# Sequence changes in an antibody Fv against a DUF2017 protein

The target is a DUF2017 domain-containing protein from Opitutae.

Target sequence (residues cited without a prefix): MREVALPLLDDVLRELSGQDSPDERRYLPPPDDPELRETWIENLREDHHSDLAASRRLVQDPSLGTDEPLSIEPEAAESALRGLTAARLRLRELHLVDMTDSSLEEGDFEFEKLNSREQQGYLAYALAAALQENLVLLLGP

Starting Fv (heavy chain H: and light chain L:, each numbered sequentially): VH: EVQLVESGGGLVQPGGSLRLSCAASGFHIILNPMHWVRQAPGKGLEWVAVIDLLENSTAYADSVKGRFTISADTSKNTAYLQMNSLRAEDTAVYYCARNNADILRVLDYWGQGTLVTVSS VL: DIQMTQSPSSLSASVGDRVTITCRASQDISKLLAWYQQKPGKAPKLLIYSASRLQSGVPSRFSGSGSGTDFTLTISSLQPEDFATYYCQQSDEYPLTFGQGTKVEIK

The predicted pose of the binder on its target:
């Protein structure tokens, strides 16, 4: 799992990091005031890049897959959660387009019947979800 | 198994206040935006509010803006709707609903609802 | 805000009938449309998302189509448990908006 999933997840995060800005339609409506809207857009871009950087630092952490506990600051954990969400969405677009949402969440599918691209995509998707679960537990309670 | 359980509904006079709760299990509300949707007796569905804890943001329908406040407590995995300055037209069954984790603005699980009646 | 208009408001049908419900958005929403089923006294249940994607556990007799402003929900062979009210909902932007509903009744 880790030998294929980690490189693919990191590649997706790198691809997303190269993009100019996130899709504004993923967020709540912008402010009506033009100056506040410009600031809002700039903050979205900065958060986008910061979140992806936090996720990449997590994915590249050498303690991943060892018995050592994951150590991360709360703000960095929240940033990494957002970056991993973006990676999961991108993996669905590229590798898992024919799978239903409930199939992925419930594991209601036959892994061996997936093609190679789908198998690799699912493993990376599952790794991202597992990392998110660990981060949620670290944030508490 | 995903479950959402609303509570806190009841009879209240116009101008009064009420707080609804939505206890979630089977998922983490920090990863799934939480919504309130209401349905007046014999009428259709009206979206009320959303909270996205990961993005630290909220939005409201114009009909409730300034009167209702959506909030959440991640330690209890529970979302809330504080309803102030209630009016007769706020009478409805209030549903909480989970936003799908990967599909924007799609409500894949709903609670059974709690009735709010605003009457003199 | 995006207005959603369903047609018809109600219909009567027999078991085995093919049922078609339409939904029109006031602006282009791409494929960002969901369909919900609601039985009396119950919460709505998601049937279809992204215009045509079937939610897990939903029978294959349900299908959705459309893009842009015009959308259709089809039940290919109506079953007794399908007598309910159906709502479309645009998932393109906030505020989320629903059609007024279509009640499917026994003929």
């Amino acid at each position: 799992m880790r030998e294929v999933a980690l490189p693919l997840l990191d590649d997706v995060l790198r691809e997303l990091s190269g993009q100019d800005s996130p899709d504004e339609r993923r967020y709540l409506p912008p402010p009506d005031d033009p100056e506040l809207r410009e600031t809002w857009i700039e903050n979205l871009r900065e958060d986008h890049h910061s979140d992806l950087a936090a996720s990449r630092r997590l994915v590249q952490d050498p303690s991943l897959g060892t018995d050592e506990p994951l150590s991360i600051e709360p703000e960095a954990a929240e940033s990494a959660l957002r970056g991993l969400t973006a990676a999961r969405l991108r993996l669905r677009e590229l590798h898992l387009v024919d799978m239903t949402d409930s199939s992925l969440e419930e594991g209601d599918f036959e892994f061996e019947k997936l093609n190679s691209r789908e198998q690799q995509g699912y493993l990376a998707y599952a790794l991202a979800a597992a990392l998110q679960e660990n981060l949620v537990l670290l944030l508490g309670p | 198994e995903v479950q959402l359980v609303e509570s806190g509904g009841g009879l209240v006079q116009p101008g009064g206040s009420l707080r609804l709760s939505c206890a979630a299990s089977g998922f983490h509300i920090i990863l799934n935006p939480m919504h309130w949707v209401r349905q007046a007796p014999g009428k259709g569905l009206e979206w009320v509010a959303v909270i996205d804890l990961l993005e630290n943001s909220t939005a409201y329908a114009d009909s409730v803006k300034g009167r209702f406040t959506i909030s959440a407590d991640t330690s209890k995995n529970t979302a809330y709707l504080q309803m102030n300055s209630l009016r007769a037209e706020d009478t409805a069954v209030y549903y909480c609903a989970r936003n799908n984790a990967d599909i924007l603005r799609v409500l894949d699980y709903w609670g059974q609802g709690t009735l709010v009646t605003v009457s003199s | 805000d995006i207005q959603m208009t369903q047609s018809p408001s109600s219909l009567s049908a027999s078991v085995g009938d093919r049922v078609t419900i339409t939904c029109r958005a006031s602006q282009d929403i791409s494929k960002l449309l969901a369909w919900y089923q609601q039985k009396p006294g119950k919460a709505p249940k998601l049937l279809i998302y992204s215009a045509s994607r079937l939610q897990s556990g939903v029978p294959s007799r349900f299908s959705g189509s459309g893009s842009g402003t015009d959308f259709t929900l089809t039940i290919s062979s109506l079953q007794p448990e399908d007598f309910a009210t159906y709502y479309c909902q645009q998932s393109d932007e906030y505020p989320l908006t629903f059609g007024q509903g279509t009640k499917v009744e026994i003929k």

Every structure and binding outcome here comes from prediction, not measurement.

## Trial 1

The starting design receives H:I30P, H:L31F and H:D102S. H:Ile30 touches Val136, and H:Leu31 touches Gln132 and Val136. H:Asp102 forms salt bridges with Arg88 and Arg92 and a hydrogen bond with Tyr125.

The variant ranks far lower, so the starting design remains the current lead. No reliable binding pose emerges. Lost charge pairing or a proline-distorted CDR-H1 could contribute.

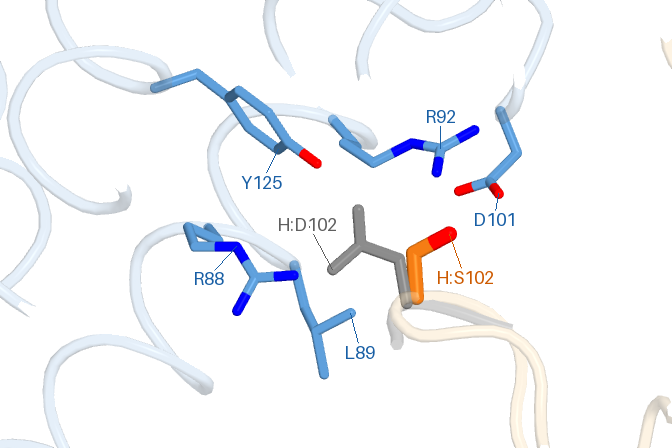
H:D102S, overlaid on the earlier pose near Arg88, Arg92 and Tyr125, with the old side chain gray, the new one orange and target residues blue. The close-ups each come from a single predicted structure, whose polar contacts are dashed; some don't hold up in repeat predictions, and the text doesn't count them.

## Trial 2

H:E55R and H:N56H alter CDR-H2, where H:Glu55 lies against Tyr27 and Arg82 and H:Asn56 has no stable contact.

The pair is expected to help and is carried forward. H:Arg55 rests against Arg26 and Tyr27, while H:His56 hydrogen-bonds to Glu78. Bridging a target loop and helix may explain the gain, although neither change is isolated.

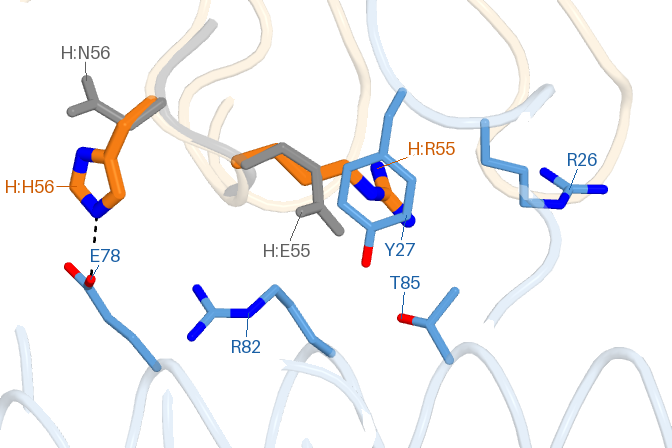
H:E55R and H:N56H with Arg26, Tyr27, Glu78 and Arg82.

## Trial 3

This trial combines H:L54I, L:Y49F and L:S56L. H:Leu54 sits against Leu81 and Arg82, its backbone hydrogen-bonded to the latter. Framework residue L:Tyr49 grazes Thr100 and Asp101, and L:Ser56 in CDR-L2 grazes Ser102 and Asp108.

The combination ranks lower than the current lead. H:Ile54 adds Glu78 to the existing contacts, L:Phe49 meets Thr100, and L:Leu56 meets Ser102 and Asp108. Covering polar groups with nonpolar side chains may cost more than the packing returns.

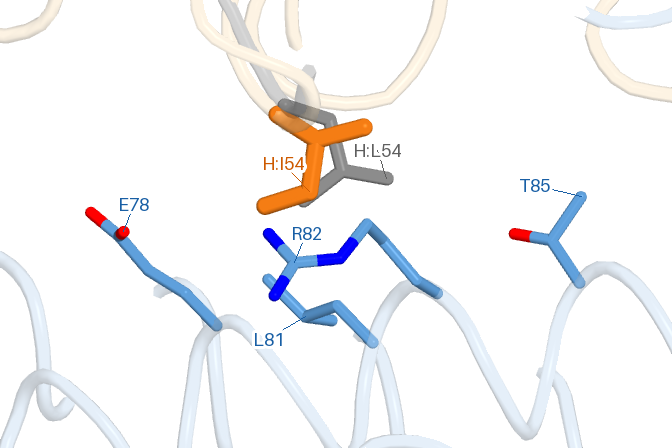
H:L54I with Glu78, Leu81 and Arg82.

## Trial 4

H:L54A shortens the side chain contacting Leu81 and Arg82, while L:Y49R replaces the tyrosine beside Thr100 and Asp101.

Together they are predicted to be strongly damaging. H:Ala54 retains only the backbone hydrogen bond. L:Arg49 pairs with Asp101 but approaches the positive Arg92. Lost hydrophobic packing and charge repulsion plausibly outweigh the new salt bridge.

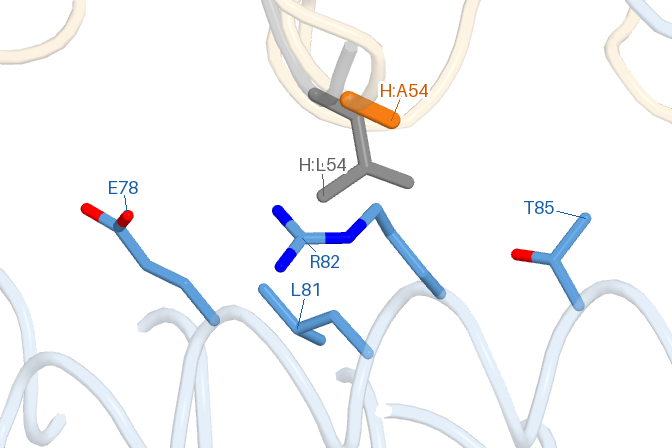
H:L54A with Leu81, Arg82 and Thr85.

## Trial 5

H:S57Q in CDR-H2 accompanies H:A101E and H:I103T in CDR-H3. H:Ser57 touches Leu28, the H:Ala101 backbone hydrogen-bonds to Arg26, and H:Ile103 lies against Asp101.

The variant ranks higher and becomes the current lead. H:Gln57 contacts Tyr27 and Leu28 and hydrogen-bonds to the Leu28 backbone. H:Glu101 keeps the backbone bond, and H:Thr103 only brushes Arg26. Glutamine's longer reach and a more polar CDR-H3 may both suit this surface.

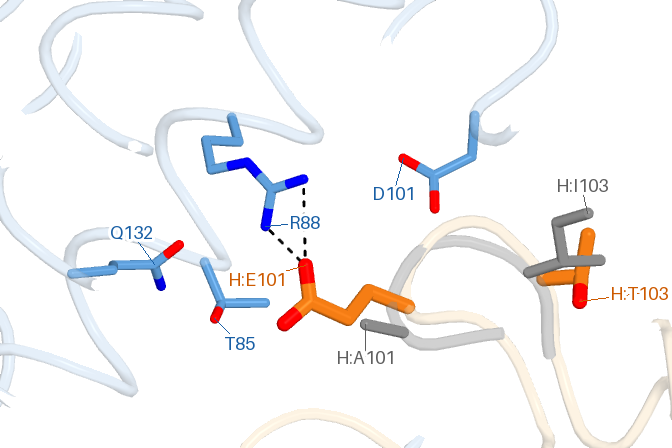
H:A101E and H:I103T with Thr85, Arg88 and Asp101.

## Trial 6

H:R98G and H:N100R both fall in CDR-H3. H:Arg98 forms a salt bridge with Glu105, whereas H:Asn100 makes marginal contact with Asp101.

These changes are expected to hurt. H:Gly98 loses contact, and H:Arg100 takes over the salt bridge. The relocated charge may be a poorer substitute, or glycine may loosen the base of the loop.

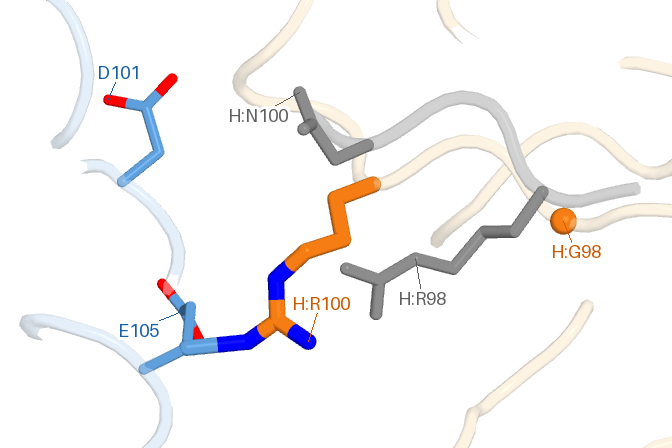
H:R98G and H:N100R with Asp101 and Glu105.

## Trial 7

The changes are H:R55S, H:E101W and H:R105W. H:Arg55 contacts Arg26 and Tyr27, the H:Glu101 backbone bonds to Arg26, and H:Arg105 bonds to the Arg25 backbone.

The set is predicted to be damaging. H:Trp101 contacts Thr85, Arg88, Leu89 and Asp101, H:Trp105 meets Leu28, and H:Ser55 keeps only Tyr27. The added aromatic packing may not compensate for the lost hydrogen bonds to Arg25 and Arg26.

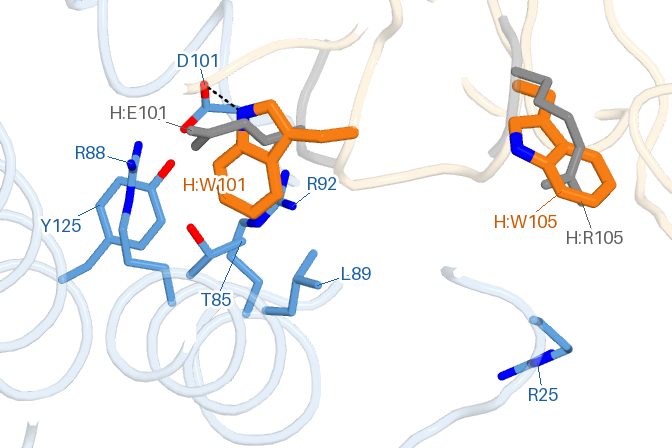
H:E101W and H:R105W with Arg25, Thr85, Arg88, Leu89 and Asp101.

## Trial 8

H:R55E, H:Q57S and H:T103I restore starting residues. In the current lead, H:Arg55 and H:Gln57 cover Arg26 through Leu28, and H:Thr103 lightly touches Arg26.

The reversion ranks much lower. H:Glu55 contacts Tyr27 and Arg82, H:Ser57 touches Leu28 without a hydrogen bond, and H:Ile103 has no stable partner. H:Glu101 also loses its bond to Arg26, suggesting a poorer fit along this target loop.

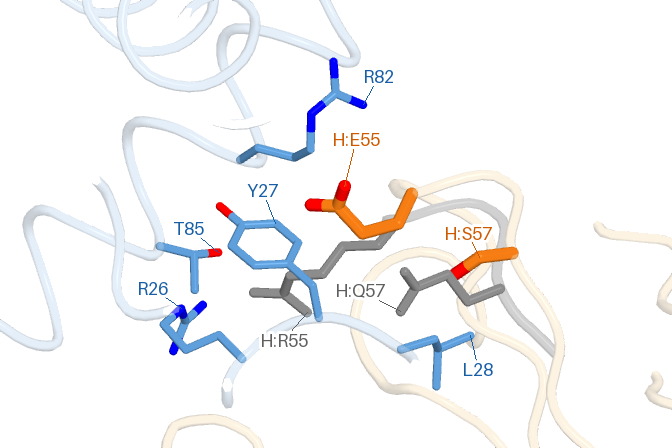
H:R55E and H:Q57S with Arg26, Tyr27, Leu28 and Arg82.

## Trial 9

H:L54Y, H:N100R and H:L104F each introduce a larger side chain. H:Leu54 contacts Leu81 and Arg82, H:Asn100 grazes Asp101, and H:Leu104 lies against Arg25 and Arg26.

This combination is expected to hurt substantially. The Fv cannot be placed with confidence, so its contacts are unknown. Steric crowding is one possible cause.

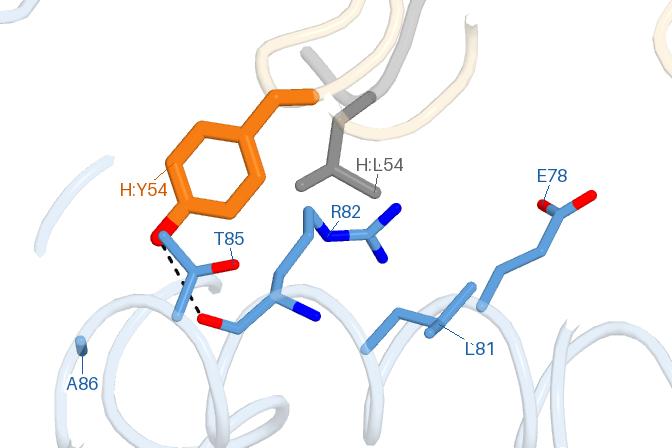
H:L54Y with Leu81, Arg82, Thr85 and Ala86.

## Trial 10

This trial makes H:G26Y, H:R55V and H:D102L. H:Gly26 has no stable contact, and H:Arg55 touches Arg26 and Tyr27. H:Asp102 pairs with Arg92 and contacts Leu89 and Asp101.

The changes are predicted to be tolerated, without displacing the current lead. H:Tyr26 finds no partner, and H:Val55 keeps Tyr27. H:Leu102 settles against Arg88, Leu89 and Tyr125, with a backbone bond to Arg92. These contacts, with new H:Thr103 hydrogen bonds to Arg92 and Asp101, may offset the lost salt bridge.

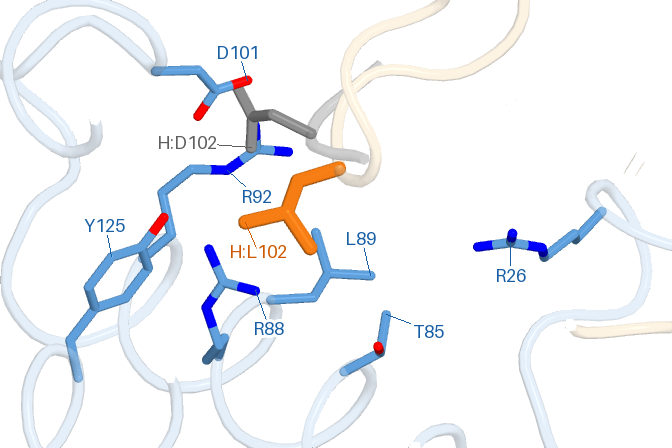
H:D102L with Arg88, Leu89, Arg92 and Tyr125.

## Trial 11

H:H28R joins H:L53A and H:N100S. H:His28 in CDR-H1 hydrogen-bonds to Glu133 and lies against it and Val136. H:Leu53 has no persistent target contact, and H:Asn100 skims Asp101.

A much lower ranking follows. H:Arg28 forms a salt bridge with Glu133, H:Ser100 bonds to Asp101, and H:Ala53 remains unengaged. These contacts do not explain the drop. However, H:Arg55 loses Arg26 and H:Gln57 loses Tyr27, so CDR-H2 may have lost internal support.

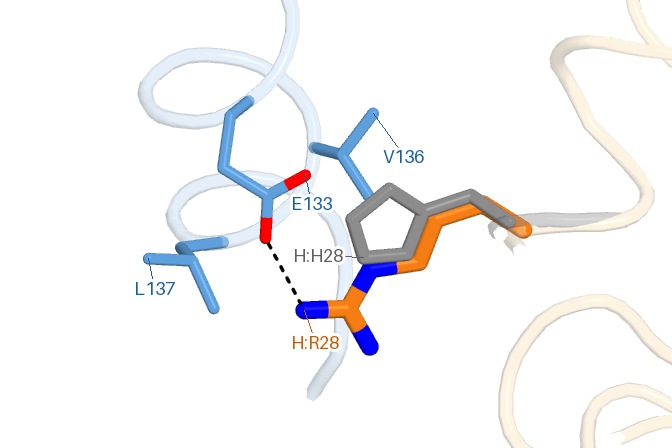
H:H28R with Glu133, Val136 and Leu137.

## Trial 12

H:H56N, H:R105W and L:Y49Q are applied together. H:His56 bonds to Glu78, H:Arg105 bonds to the Arg25 backbone, and L:Tyr49 just reaches Thr100.

The ranking is essentially unchanged, and the current lead stays. H:Asn56 loses Glu78, H:Trp105 preserves the bond to Arg25, and L:Gln49 gains one to Asp101. Gains and losses may cancel. The result also suggests that H:Trp105 alone does not account for trial 7.

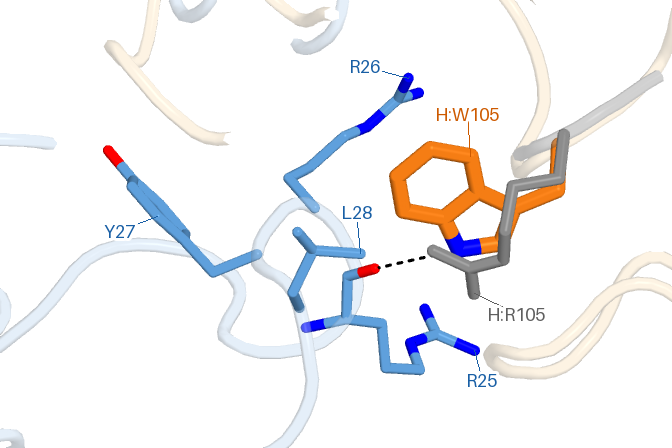
H:R105W with Arg25 through Leu28.

## Trial 13

The changes are H:P33L, L:R53K and L:E93D. Neither H:Pro33 nor L:Glu93 consistently touches the target, while L:Arg53 sits near the similarly charged Arg92.

The variant ranks about level with the current lead and is not retained. None of the new residues makes a stable contact. Relieving the apparent repulsion with Arg92 brings no evident net benefit.

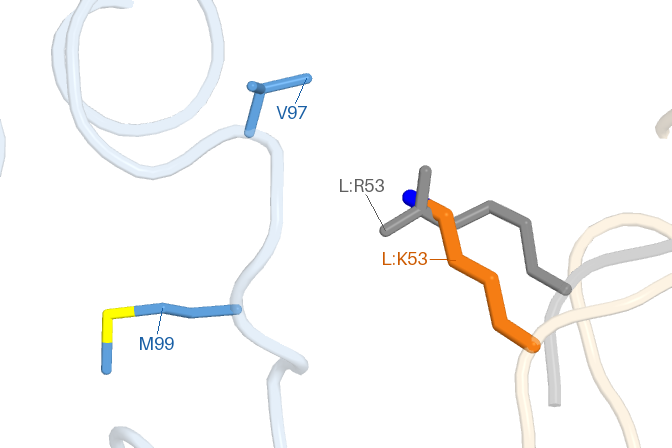
L:R53K with Val97 and Met99.

## Trial 14

This trial combines H:I30L, H:L104P and L:L32Y. H:Ile30 touches Val136, H:Leu104 touches Arg25 and Arg26, and L:Leu32 in CDR-L1 has no stable partner.

The set is predicted to be advantageous and becomes the current lead. H:Leu30 contacts Leu81, H:Pro104 keeps both arginines, and L:Tyr32 lies against Arg25. Aromatic rings pair well with arginine, and proline may stiffen CDR-H3, but their contributions cannot be separated.

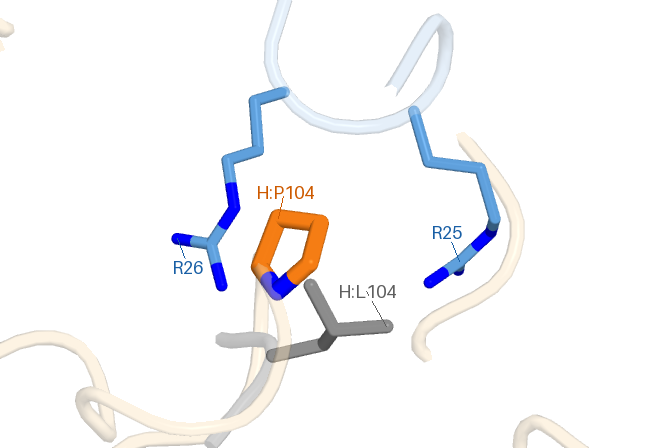
H:L104P with Arg25 and Arg26.

## Trial 15

H:R55Y and H:T103I accompany L:S91K in CDR-L3. H:Arg55 contacts Arg26, Tyr27 and Arg82, while H:Thr103 and the L:Ser91 backbone both hydrogen-bond to Arg25.

The variant ranks far lower. H:Tyr55 keeps the same partners, but H:Ile103 only grazes Arg92 and Asp101, and L:Lys91 loses contact. The pose shifts, and the CDR-H3 backbone bonds to Arg26 disappear. Disrupted hydrogen bonding around Arg25 and Arg26 is a likely cause.

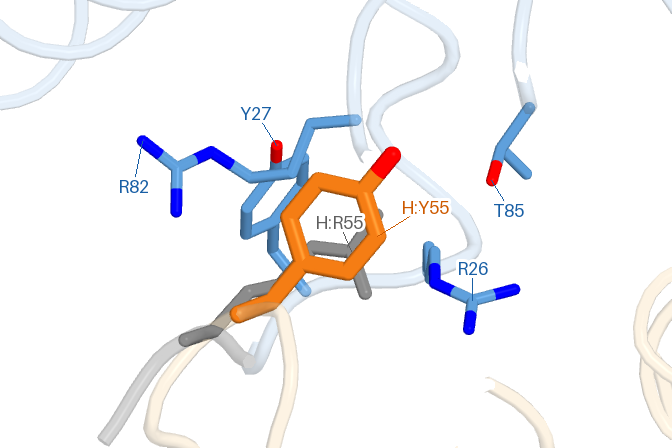
H:R55Y with Arg26, Tyr27 and Arg82.

## What the predictions favor

The best design comes from trial 14 and ranks far higher than the start. It carries H:I30L, H:E55R, H:N56H, H:S57Q, H:A101E, H:I103T, H:L104P and L:L32Y.

Final sequence: VH: EVQLVESGGGLVQPGGSLRLSCAASGFHILLNPMHWVRQAPGKGLEWVAVIDLLRHQTAYADSVKGRFTISADTSKNTAYLQMNSLRAEDTAVYYCARNNEDTPRVLDYWGQGTLVTVSS VL: DIQMTQSPSSLSASVGDRVTITCRASQDISKYLAWYQQKPGKAPKLLIYSASRLQSGVPSRFSGSGSGTDFTLTISSLQPEDFATYYCQQSDEYPLTFGQGTKVEIK

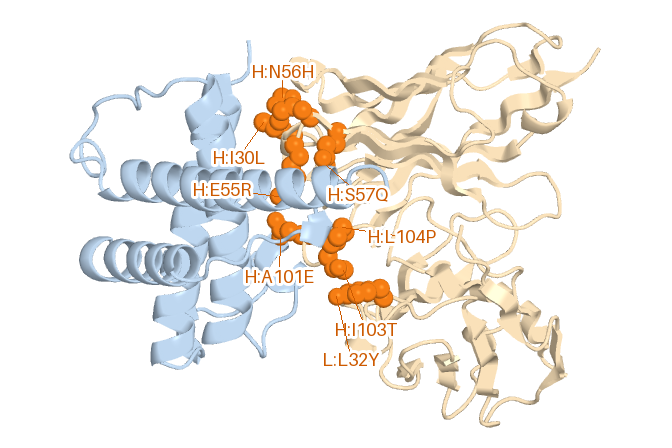
The final complex, with the target pale blue, the binder pale orange and side chains that differ from the start as orange spheres.

Because every trial combines changes, preferences at single positions are inferences. The predictions favor close engagement of the loop from Arg25 to Leu28. Neutral polar side chains (H:Gln57, H:Thr103) and the CDR-H3 backbone supply hydrogen bonds, while H:Arg55, H:Pro104 and L:Tyr32 supply packing.

On the helices, they favor leucines against Leu81 and Val136 (H:Leu30, H:Leu31, H:Leu54) and a hydrogen-bonding H:His28 at Glu133. Complementary charges complete the interface: H:Arg98 with Glu105, H:Glu101 with Arg88, and H:Asp102 with Arg92. H:Arg55, H:His56, H:Asp102 and H:Arg105 each appear replaceable in some combinations.

The predictions disfavor combinations that replace H:Leu54 or H:Asn100, remove H:Arg98, or restore H:Ile103. Extra bulk or a new salt bridge is not expected to help when it costs existing packing or the hydrogen bonds to Arg25 and Arg26.